# Varying a nanobody against a bacterial DUF59 protein

Target, a bacterial DUF59 domain-containing protein: MNRGAPGQAGAAPAEKSESSGPDLSKLPKDEQGNPRDLTVPEAKQLKEGVIDCLRTIYDPEIPVNVYELGLIYNVSVGMKGEVHVKMTLTSPACPVAGTLPGEVEHKIKQLEHVTSAKVELVWSPQWTKDMMSEAAKLELNVF

Starting nanobody, numbered sequentially along the chain: QVQLQESGGGLVQPGGSLRLSCAASGTDVSTRFMGWYRQAPGKERELVASIFLNGSTKYAESVEGRFTISRDNVKNTLYLQMNSLKPEDTAMYYCRDIISDSWGQGTQVTVSS

Structure prediction before any mutation:
């Protein structure tokens, strides 16, 4: 059993009890081995990690990750590792409306120090091509 | 709680420049969908410029090429650089966190000789 053990033995699916509050066992531990809140720098680092995670998730119709595509409207990280993401889709008729938010939520939950993750699908403002990053606009023009 | 405070408005002659600032607290401007809006007397409030989380920007056609939206992560501040100002730019200018629908109090810009 691992409390300071190497390896991510607990990396297996830890979302079995996601109907409850945050899993505080994911927080860093103090000198006494108790979970402690994130510091402000640690929360900023976690937010950056969330954004990096979002860059690994692709829209199934457009070969651009959801972050560069402009689908992510807000990323919030709390001091107890709670992550909230507001996102949209390229259209309301997108066939992945029922599954992509869950995929995003699931991947974010796997990140170190994330105690809970919630993804909210929003439709306002409506997504437009202008929300894509310049890199994404260039990539789509050549592919 | 998100609070937004605009400053930098004033009276300027046509062709002049102003830089508006929006100091934010309770949020991180660098990772928010932010915008500048304006409202002239008797008109509806309109989007002037916006900056998205990934850094992309959008401008109203009437200001493109003259205005530049930017942000400073260290000061947690959103800016609107306004060059080549025209009388029709006269309005109350507002900073907005678009997703949370949080607004500042506004700063008046008046372009008149």
């Amino acid at each position: 059993m691992n409390r300071g053990a190497p390896g991510q033995a607990g990396a297996a699916p830890a979302e079995k009890s996601e109907s409850s509050g945050p899993d505080l066992s994911k927080l860093p531990k103090d000198e006494q081995g108790n979970p402690r809140d994130l510091t402000v720098p640690e929360a900023k680092q976690l937010k950056e990690g969330v954004i990096d995670c979002l860059r690994t998730i692709y829209d199934p119709e457009i070969p651009v990750n959801v972050y560069e595509l402009g689908l992510i409207y807000n990323v919030s990280v709390g001091m107890k590792g709670e992550v909230h993401v507001k996102m949209t889709l390229t259209s309301p008729a997108c066939p992945v409306a029922g599954t992509l938010p869950g995929e995003v939520e699931h991947k974010i939950k796997q990140l170190e120090h994330v105690t809970s993750a919630k993804v909210e699908l929003v439709w306002s403002p409506q997504w437009t091509k202008d929300m894509m990053s310049e890199a994404a606009k260039l990539e789509l023009n050549v592919f | 709680q998100v609070q937004l405070q605009e400053s930098g408005g004033g009276l300027v002659q046509p062709g002049g420049s102003l830089r508006l600032s929006c100091a934010a607290s309770g949020t991180d401007v660098s990772t928010r969908f932010m915008g500048w809006y304006r409202q002239a007397p008797g008109k509806e409030r309109e989007l002037v410029a916006s900056i998205f989380l990934n850094g992309s920007t959008k401008y109203a056609e009437s200001v493109e090429g003259r205005f530049t939206i930017s942000r400073d992560n260290v000061k947690n501040t959103l800016y609107l650089q306004m060059n080549s100002l025209k009388p029709e730019d006269t309005a109350m200018y507002y900073c907005r966190d678009i997703i949370s629908d949080s607004w500042g109090q506004g700063t008046q810009v008046t372009v008149s000789s």

All structures and binding outcomes here were predicted by computation, and none was measured.

## CDR1 and CDR2 along the target's surface

R32K+N54Y made the nanobody a far poorer predicted binder. In the parent sequence, R32 in CDR1 had packed against and hydrogen-bonded to target N74. N54 in CDR2 had hydrogen-bonded to the backbone of target Y67, E68 and M131, a network that a bulky tyrosine would probably struggle to reproduce. The variant could not be placed reliably on the target, and the effects of the two swaps could not be separated.

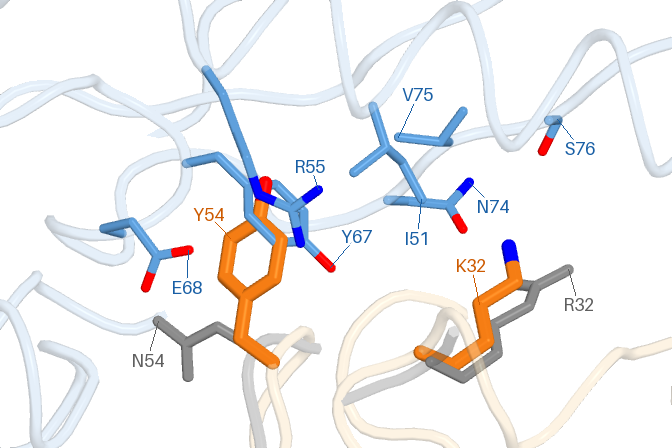
N54Y+R32K overlaid on the parent's pose, with old side chains in gray, new ones in orange and target residues, including Y67, E68 and N74, in blue. Only one of the repeated predictions is pictured each time, with dashes for its possible hydrogen bonds; only those that persist from model to model count as bonds in the text.

R32H+N54D was also a far poorer predicted binder, again without a dependable pose. Histidine shortened the side chain facing target N74. Aspartate is about the size of asparagine but lacks its amide hydrogen-bond donor, and it may have set a negative charge against the target's backbone carbonyls. Either swap could have been responsible, and the parent was kept.

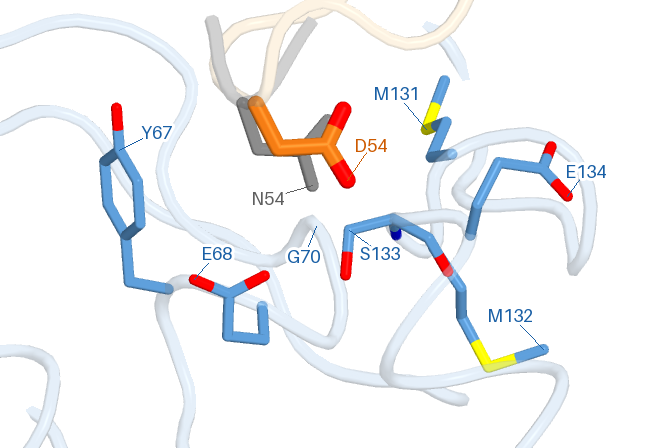
N54D overlaid on the parent's pose, near target Y67, E68 and M131.

The CDR2 pair L53Y+K58D gave a poorer predicted binder. L53 had rested against target I72, Y73 and N74 while its backbone hydrogen-bonded to Y67, whereas K58 had only grazed target D130. Tyrosine may have crowded the leucine's site, or aspartate may have repelled D130, but there was no trustworthy model to check either idea against.

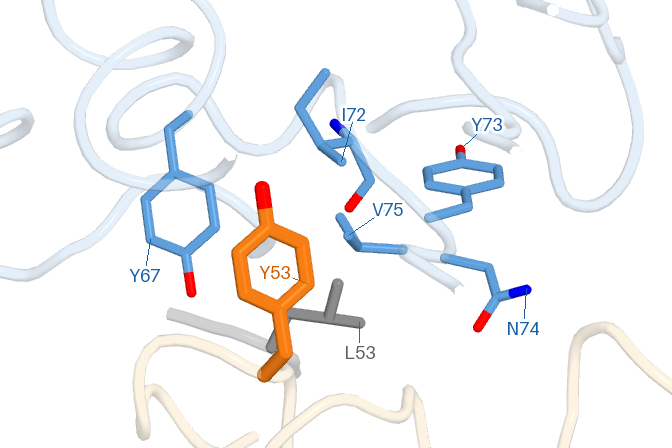
L53Y overlaid on the parent's pose, beside target Y67, I72, Y73 and N74.

With D28S+S56T, the nanobody became a far poorer predicted binder. D28 in CDR1 had formed a salt bridge with target K47, which neutral serine cannot do. S56 in CDR2 had hydrogen-bonded to the backbone of target D130 and M131, and threonine's branch might have disturbed that geometry. The variant's position on the target was uncertain, so both explanations remained tentative.

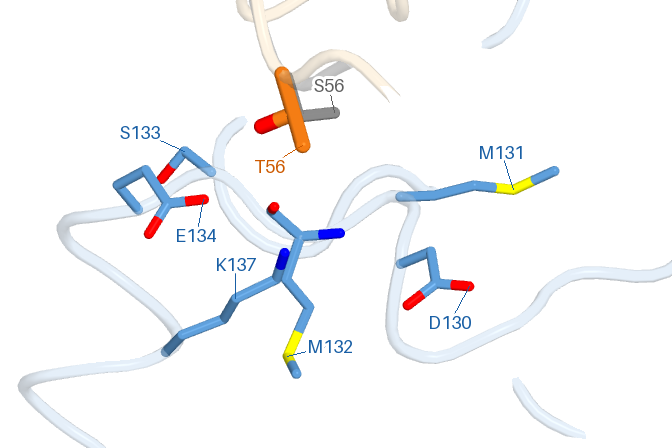
S56T overlaid on the parent's pose, near target D130 and M131.

## Around the target's Y73–S76 strand

R32H alone produced a far better predicted binder and became the parent sequence. Arginine had contacted only target N74, while histidine packed against both N74 and S76 and hydrogen-bonded to S76. Next door, binder T31 gained packing and a backbone-to-backbone hydrogen bond with target V75. The compact ring probably let CDR1 settle against the strand, outweighing the loss of hydrogen bonds from T31 to target K47 and from S56 to target D130. This result also pointed to N54D as the harmful half of the earlier R32H+N54D pair.

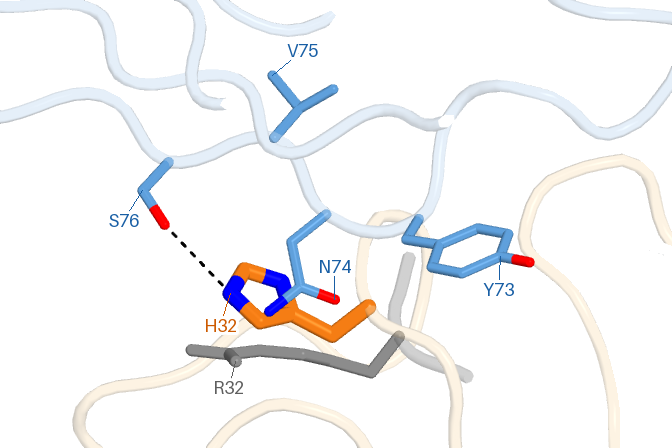
R32H beside target Y73, N74, V75 and S76.

L53F+S56D turned this new parent into a far poorer predicted binder with no well-defined pose. L53 had packed against target Y67, I72, Y73 and N74, and S56 had hydrogen-bonded to the backbone of target M131. A rigid ring may have fitted the first site badly, and a carboxylate would be an unlikely partner for a backbone carbonyl at the second, especially near the acidic target residues D130 and E134.

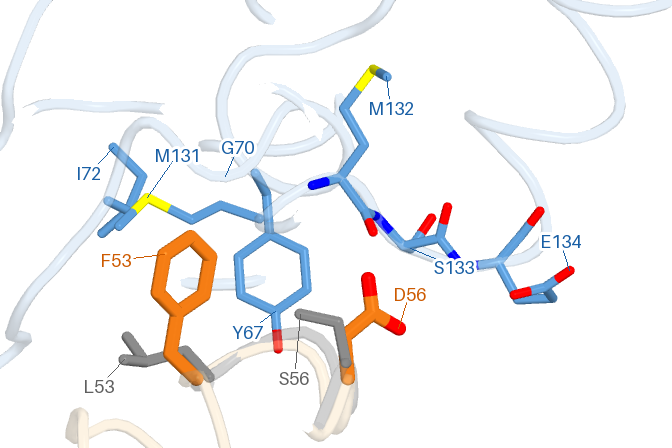
L53F+S56D overlaid on the parent's pose, with target Y67, I72, M131 and E134.

T31Y+K58N yielded a better predicted binder, and both swaps were carried forward. T31 had packed against target K47, I51 and V75. Tyrosine kept these contacts and the backbone pairing with V75, and it reached farther along the target's helix to pack against and hydrogen-bond to E48. Position 58 had no lasting contact with the target before or after. The tyrosine was therefore the likelier source of the gain, although neither swap was tested alone.

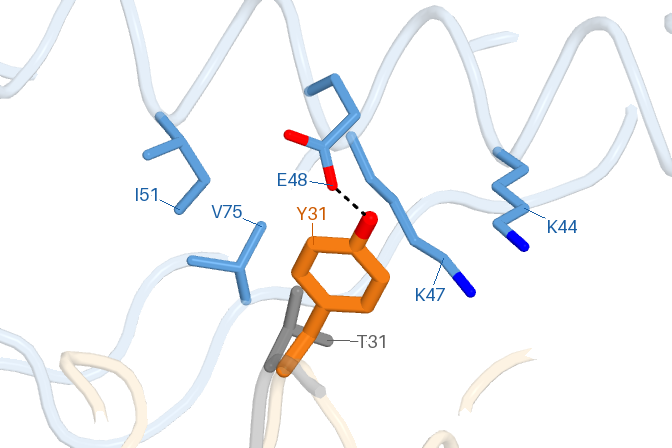
T31Y among target K44, K47, E48, I51 and V75.

On its own, L53F was a poorer predicted binder. Phenylalanine touched more of the target than leucine had, adding packing with I51, Y67 and V75, but the position lost its backbone hydrogen bond to Y67. Although binder S30 gained a backbone hydrogen bond to target K47, Y31 lost its packing on K47 and V75 and its backbone pairing with V75. The ring seemed to win its contacts by displacing CDR1, a reminder to inspect the neighbors of any swap.

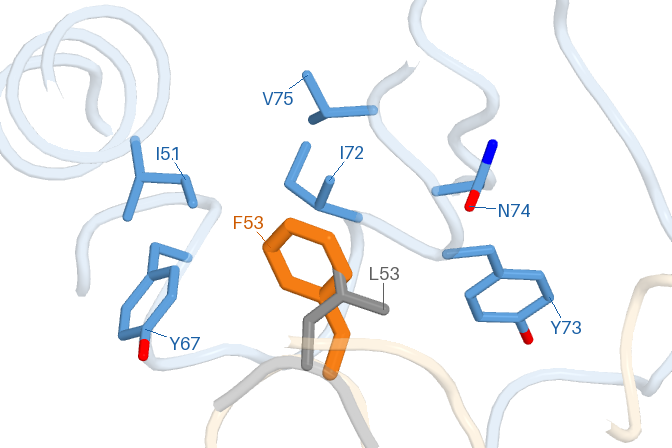
L53F among target I51, Y67, I72, Y73, N74 and V75.

## The CDR loops near target Y73, K86 and P125

L53N+I99F resulted in a far poorer predicted binder, for which no convincing complex emerged. Asparagine put a polar amide where leucine had supplied nonpolar packing against the target's strand. In CDR3, phenylalanine replaced an isoleucine that had lain against target Y73, N74 and P125. Lost hydrophobic contact at one site and excess bulk at the other were both plausible causes.

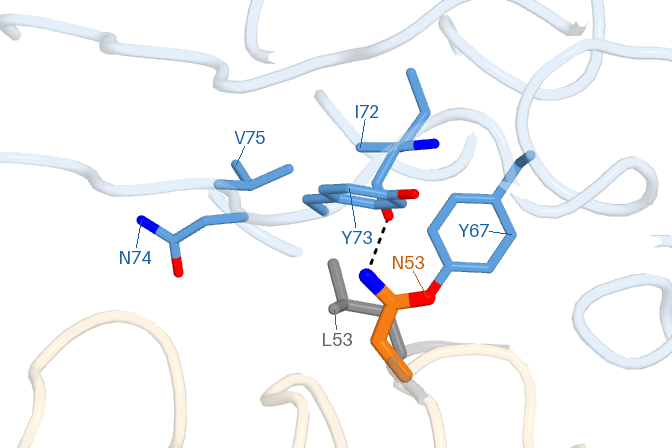
L53N beside target Y67, I72, Y73, N74 and V75.

F33L+S100D was a better predicted binder and became the parent sequence. S100 in CDR3 had made no consistent contact, whereas aspartate formed a salt bridge with target K86 and a hydrogen bond to N74. In CDR1, leucine kept the backbone hydrogen bonds of F33 to target Y73 and N74 and its packing on P125, while trading contact with M131 for Y73. Elsewhere, a few contacts shifted, with binder L53 moving from target I72 to V75 and H32 losing a hydrogen bond to the V75 backbone. The new charge pair offered an appealing explanation, but the gain could be credited only to the two swaps together.

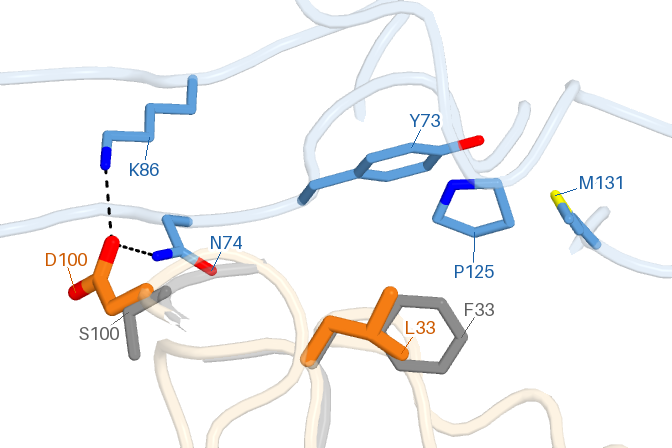
F33L+S100D with target Y73, N74, K86, P125 and M131.

I99Y left the nanobody a poorer predicted binder. Isoleucine had packed against target Y73, N74 and K86. Tyrosine gave up N74, reached V122 and hydrogen-bonded to the backbone of S124, and binder D28 gained a salt bridge with target K44. However, the adjacent D100 lost both its salt bridge with K86 and its hydrogen bond to N74, and binder L33 lost its backbone bond to N74. The larger side chain apparently disrupted a polar network worth more than the contacts it added.

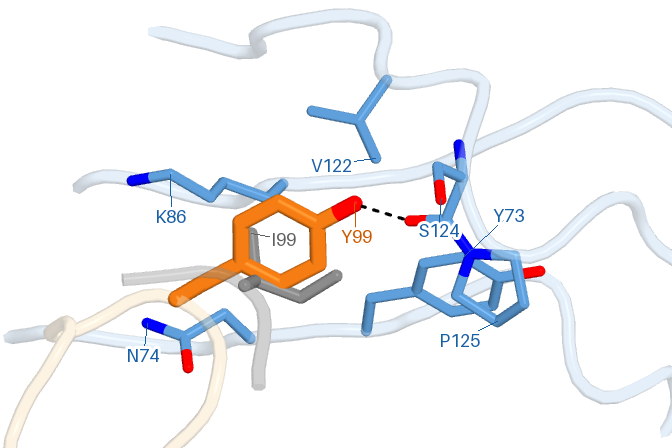
I99Y near target Y73, N74, K86, V122 and S124.

## The target's K47–I51 helix and the neighboring strand

Y31F+L53M was about as good a predicted binder as the parent sequence, which was retained. Without the hydroxyl, F31 lost the hydrogen bond to target E48, and it also stopped packing on V75. It still lay against K47, E48 and I51 and paired with the V75 backbone. Methionine kept leucine's contacts, including the backbone hydrogen bond to target Y67, and added packing with I51, Y67 and I72. Binder D28 also gained a salt bridge with target K44. The ring at 31 may have mattered more than its hydroxyl, or gains elsewhere may have offset the loss.

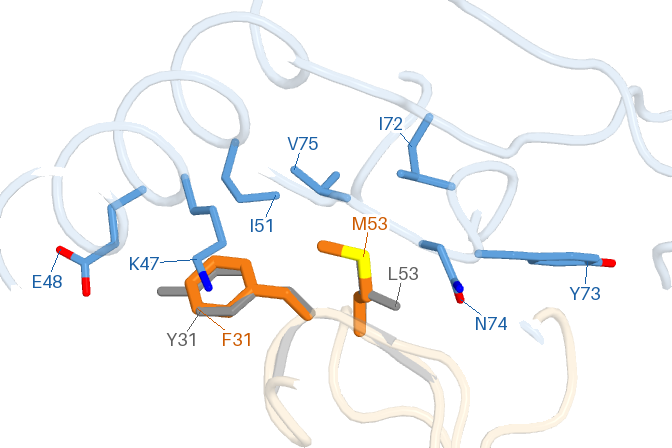
Y31F+L53M with target K47, E48, I51, I72, Y73 and V75.

H32F+D97Y made a far poorer predicted binder. Phenylalanine still packed against target N74 but, having no ring nitrogens, could not keep histidine's hydrogen bonds to N74 and S76. Binder Y31 also lost contact with target E48, and I99 with N74. In CDR3, D97 had only brushed N74, and its replacement found no stable partner on the target. The missing histidine bonds were a likely cause, though D97Y may also have changed the shape of CDR3.

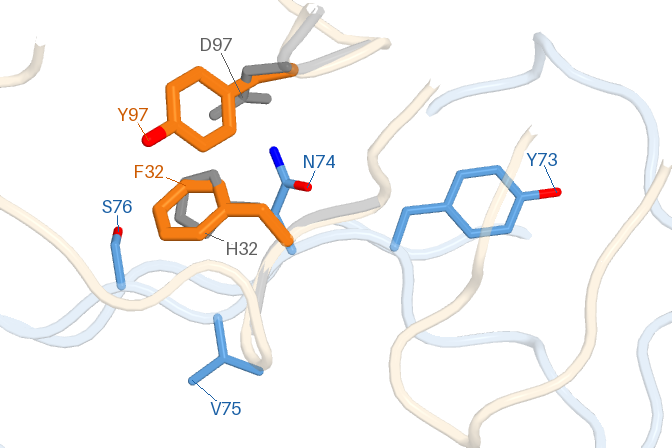
H32F+D97Y near target Y73, N74, V75 and S76.

## CDR2 between target Y67 and M131

S56M was neither a better nor a poorer predicted binder to any clear degree, and serine stayed. Serine had packed against target M131 and hydrogen-bonded to its backbone. Methionine instead lay along target M132, S133 and E134, while binder N54 lost its packing on S133. New packing seemed to balance the lost contacts, suggesting that the serine's hydrogen bond was replaceable.

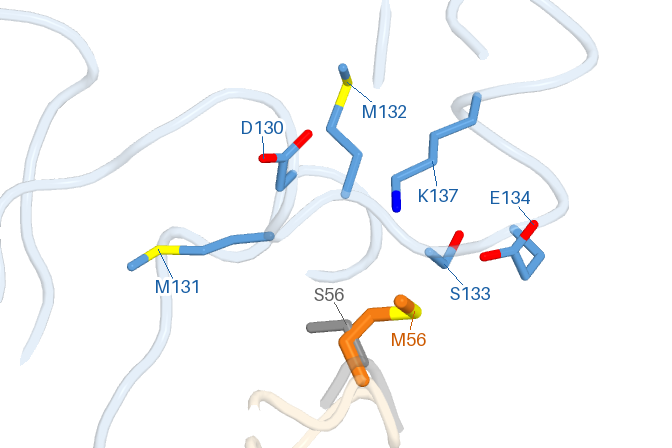
S56M alongside target M131, M132, S133 and E134.

L53K was a far poorer predicted binder and could not be positioned with confidence. Leucine had packed against target Y73, N74 and V75. Lysine resembles methionine in length and flexibility, but its charged tip would be costly to bury in this largely nonpolar site, which probably explained the drop.

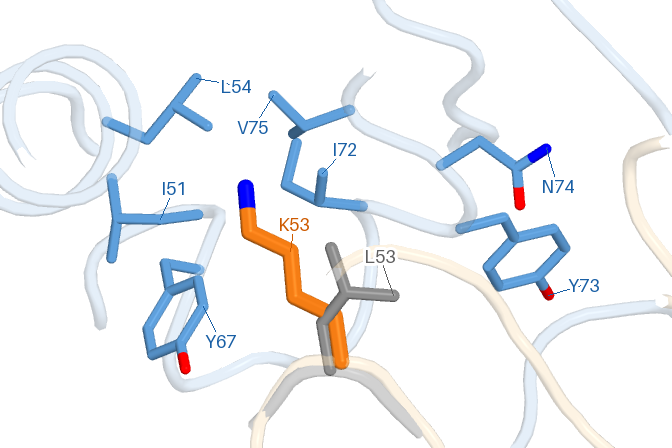
L53K overlaid on the parent's pose, among target I51, Y67, I72, Y73 and V75.

## The assembled interface

The best design carried T31Y+R32H+F33L+K58N+S100D. It was a far better predicted binder than the starting nanobody, and its interface was modelled with confidence.

Its sequence: QVQLQESGGGLVQPGGSLRLSCAASGTDVSYHLMGWYRQAPGKERELVASIFLNGSTNYAESVEGRFTISRDNVKNTLYLQMNSLKPEDTAMYYCRDIIDDSWGQGTQVTVSS

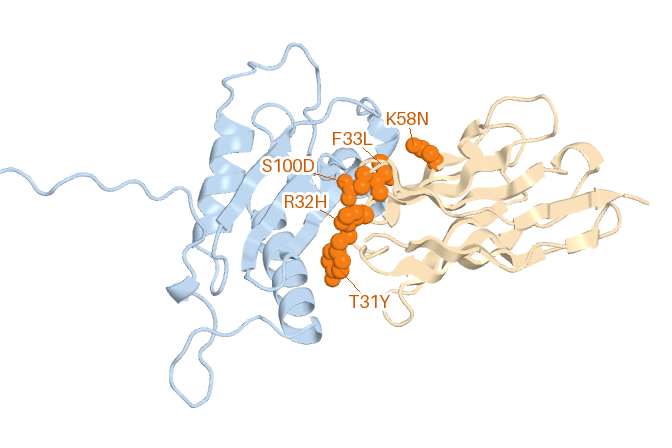
The whole final complex, with the target in pale blue, the nanobody in pale orange and the side chains that differ from the start as orange spheres.

## What the predictions favor against this target

The predictions favored a binder whose CDR1 backbone paired with the target's Y73–S76 strand through positions 31 and 33. Histidine at 32, compact and able to hydrogen-bond to target N74 and S76, gave the clearest single gain. An aromatic ring at 31 suited target K47, E48 and I51, and leucine at 33 fitted against Y73 and P125. Aspartates at 28 and 100 matched target K47 and K86, although neither was tested in isolation.

In CDR2, position 53 called for a nonpolar, nonaromatic side chain such as leucine or perhaps methionine, beside F52 on target Y73 and M131. Asparagine at 54 appeared worth keeping for its bonds to the target's backbone, while 56 accepted serine or methionine. In CDR3, isoleucine at 99 packed against the strand and left D100 free to reach its partners.

The predictions argued against lysine or aromatic rings at 53, aspartate at 54 and tyrosine at 99. Evidence from paired swaps alone also cautioned against phenylalanine at 32, asparagine at 53, tyrosine at 54 and aspartate or threonine at 56. Above all, they disfavored bulk that added local contacts at the expense of neighboring hydrogen bonds and salt bridges.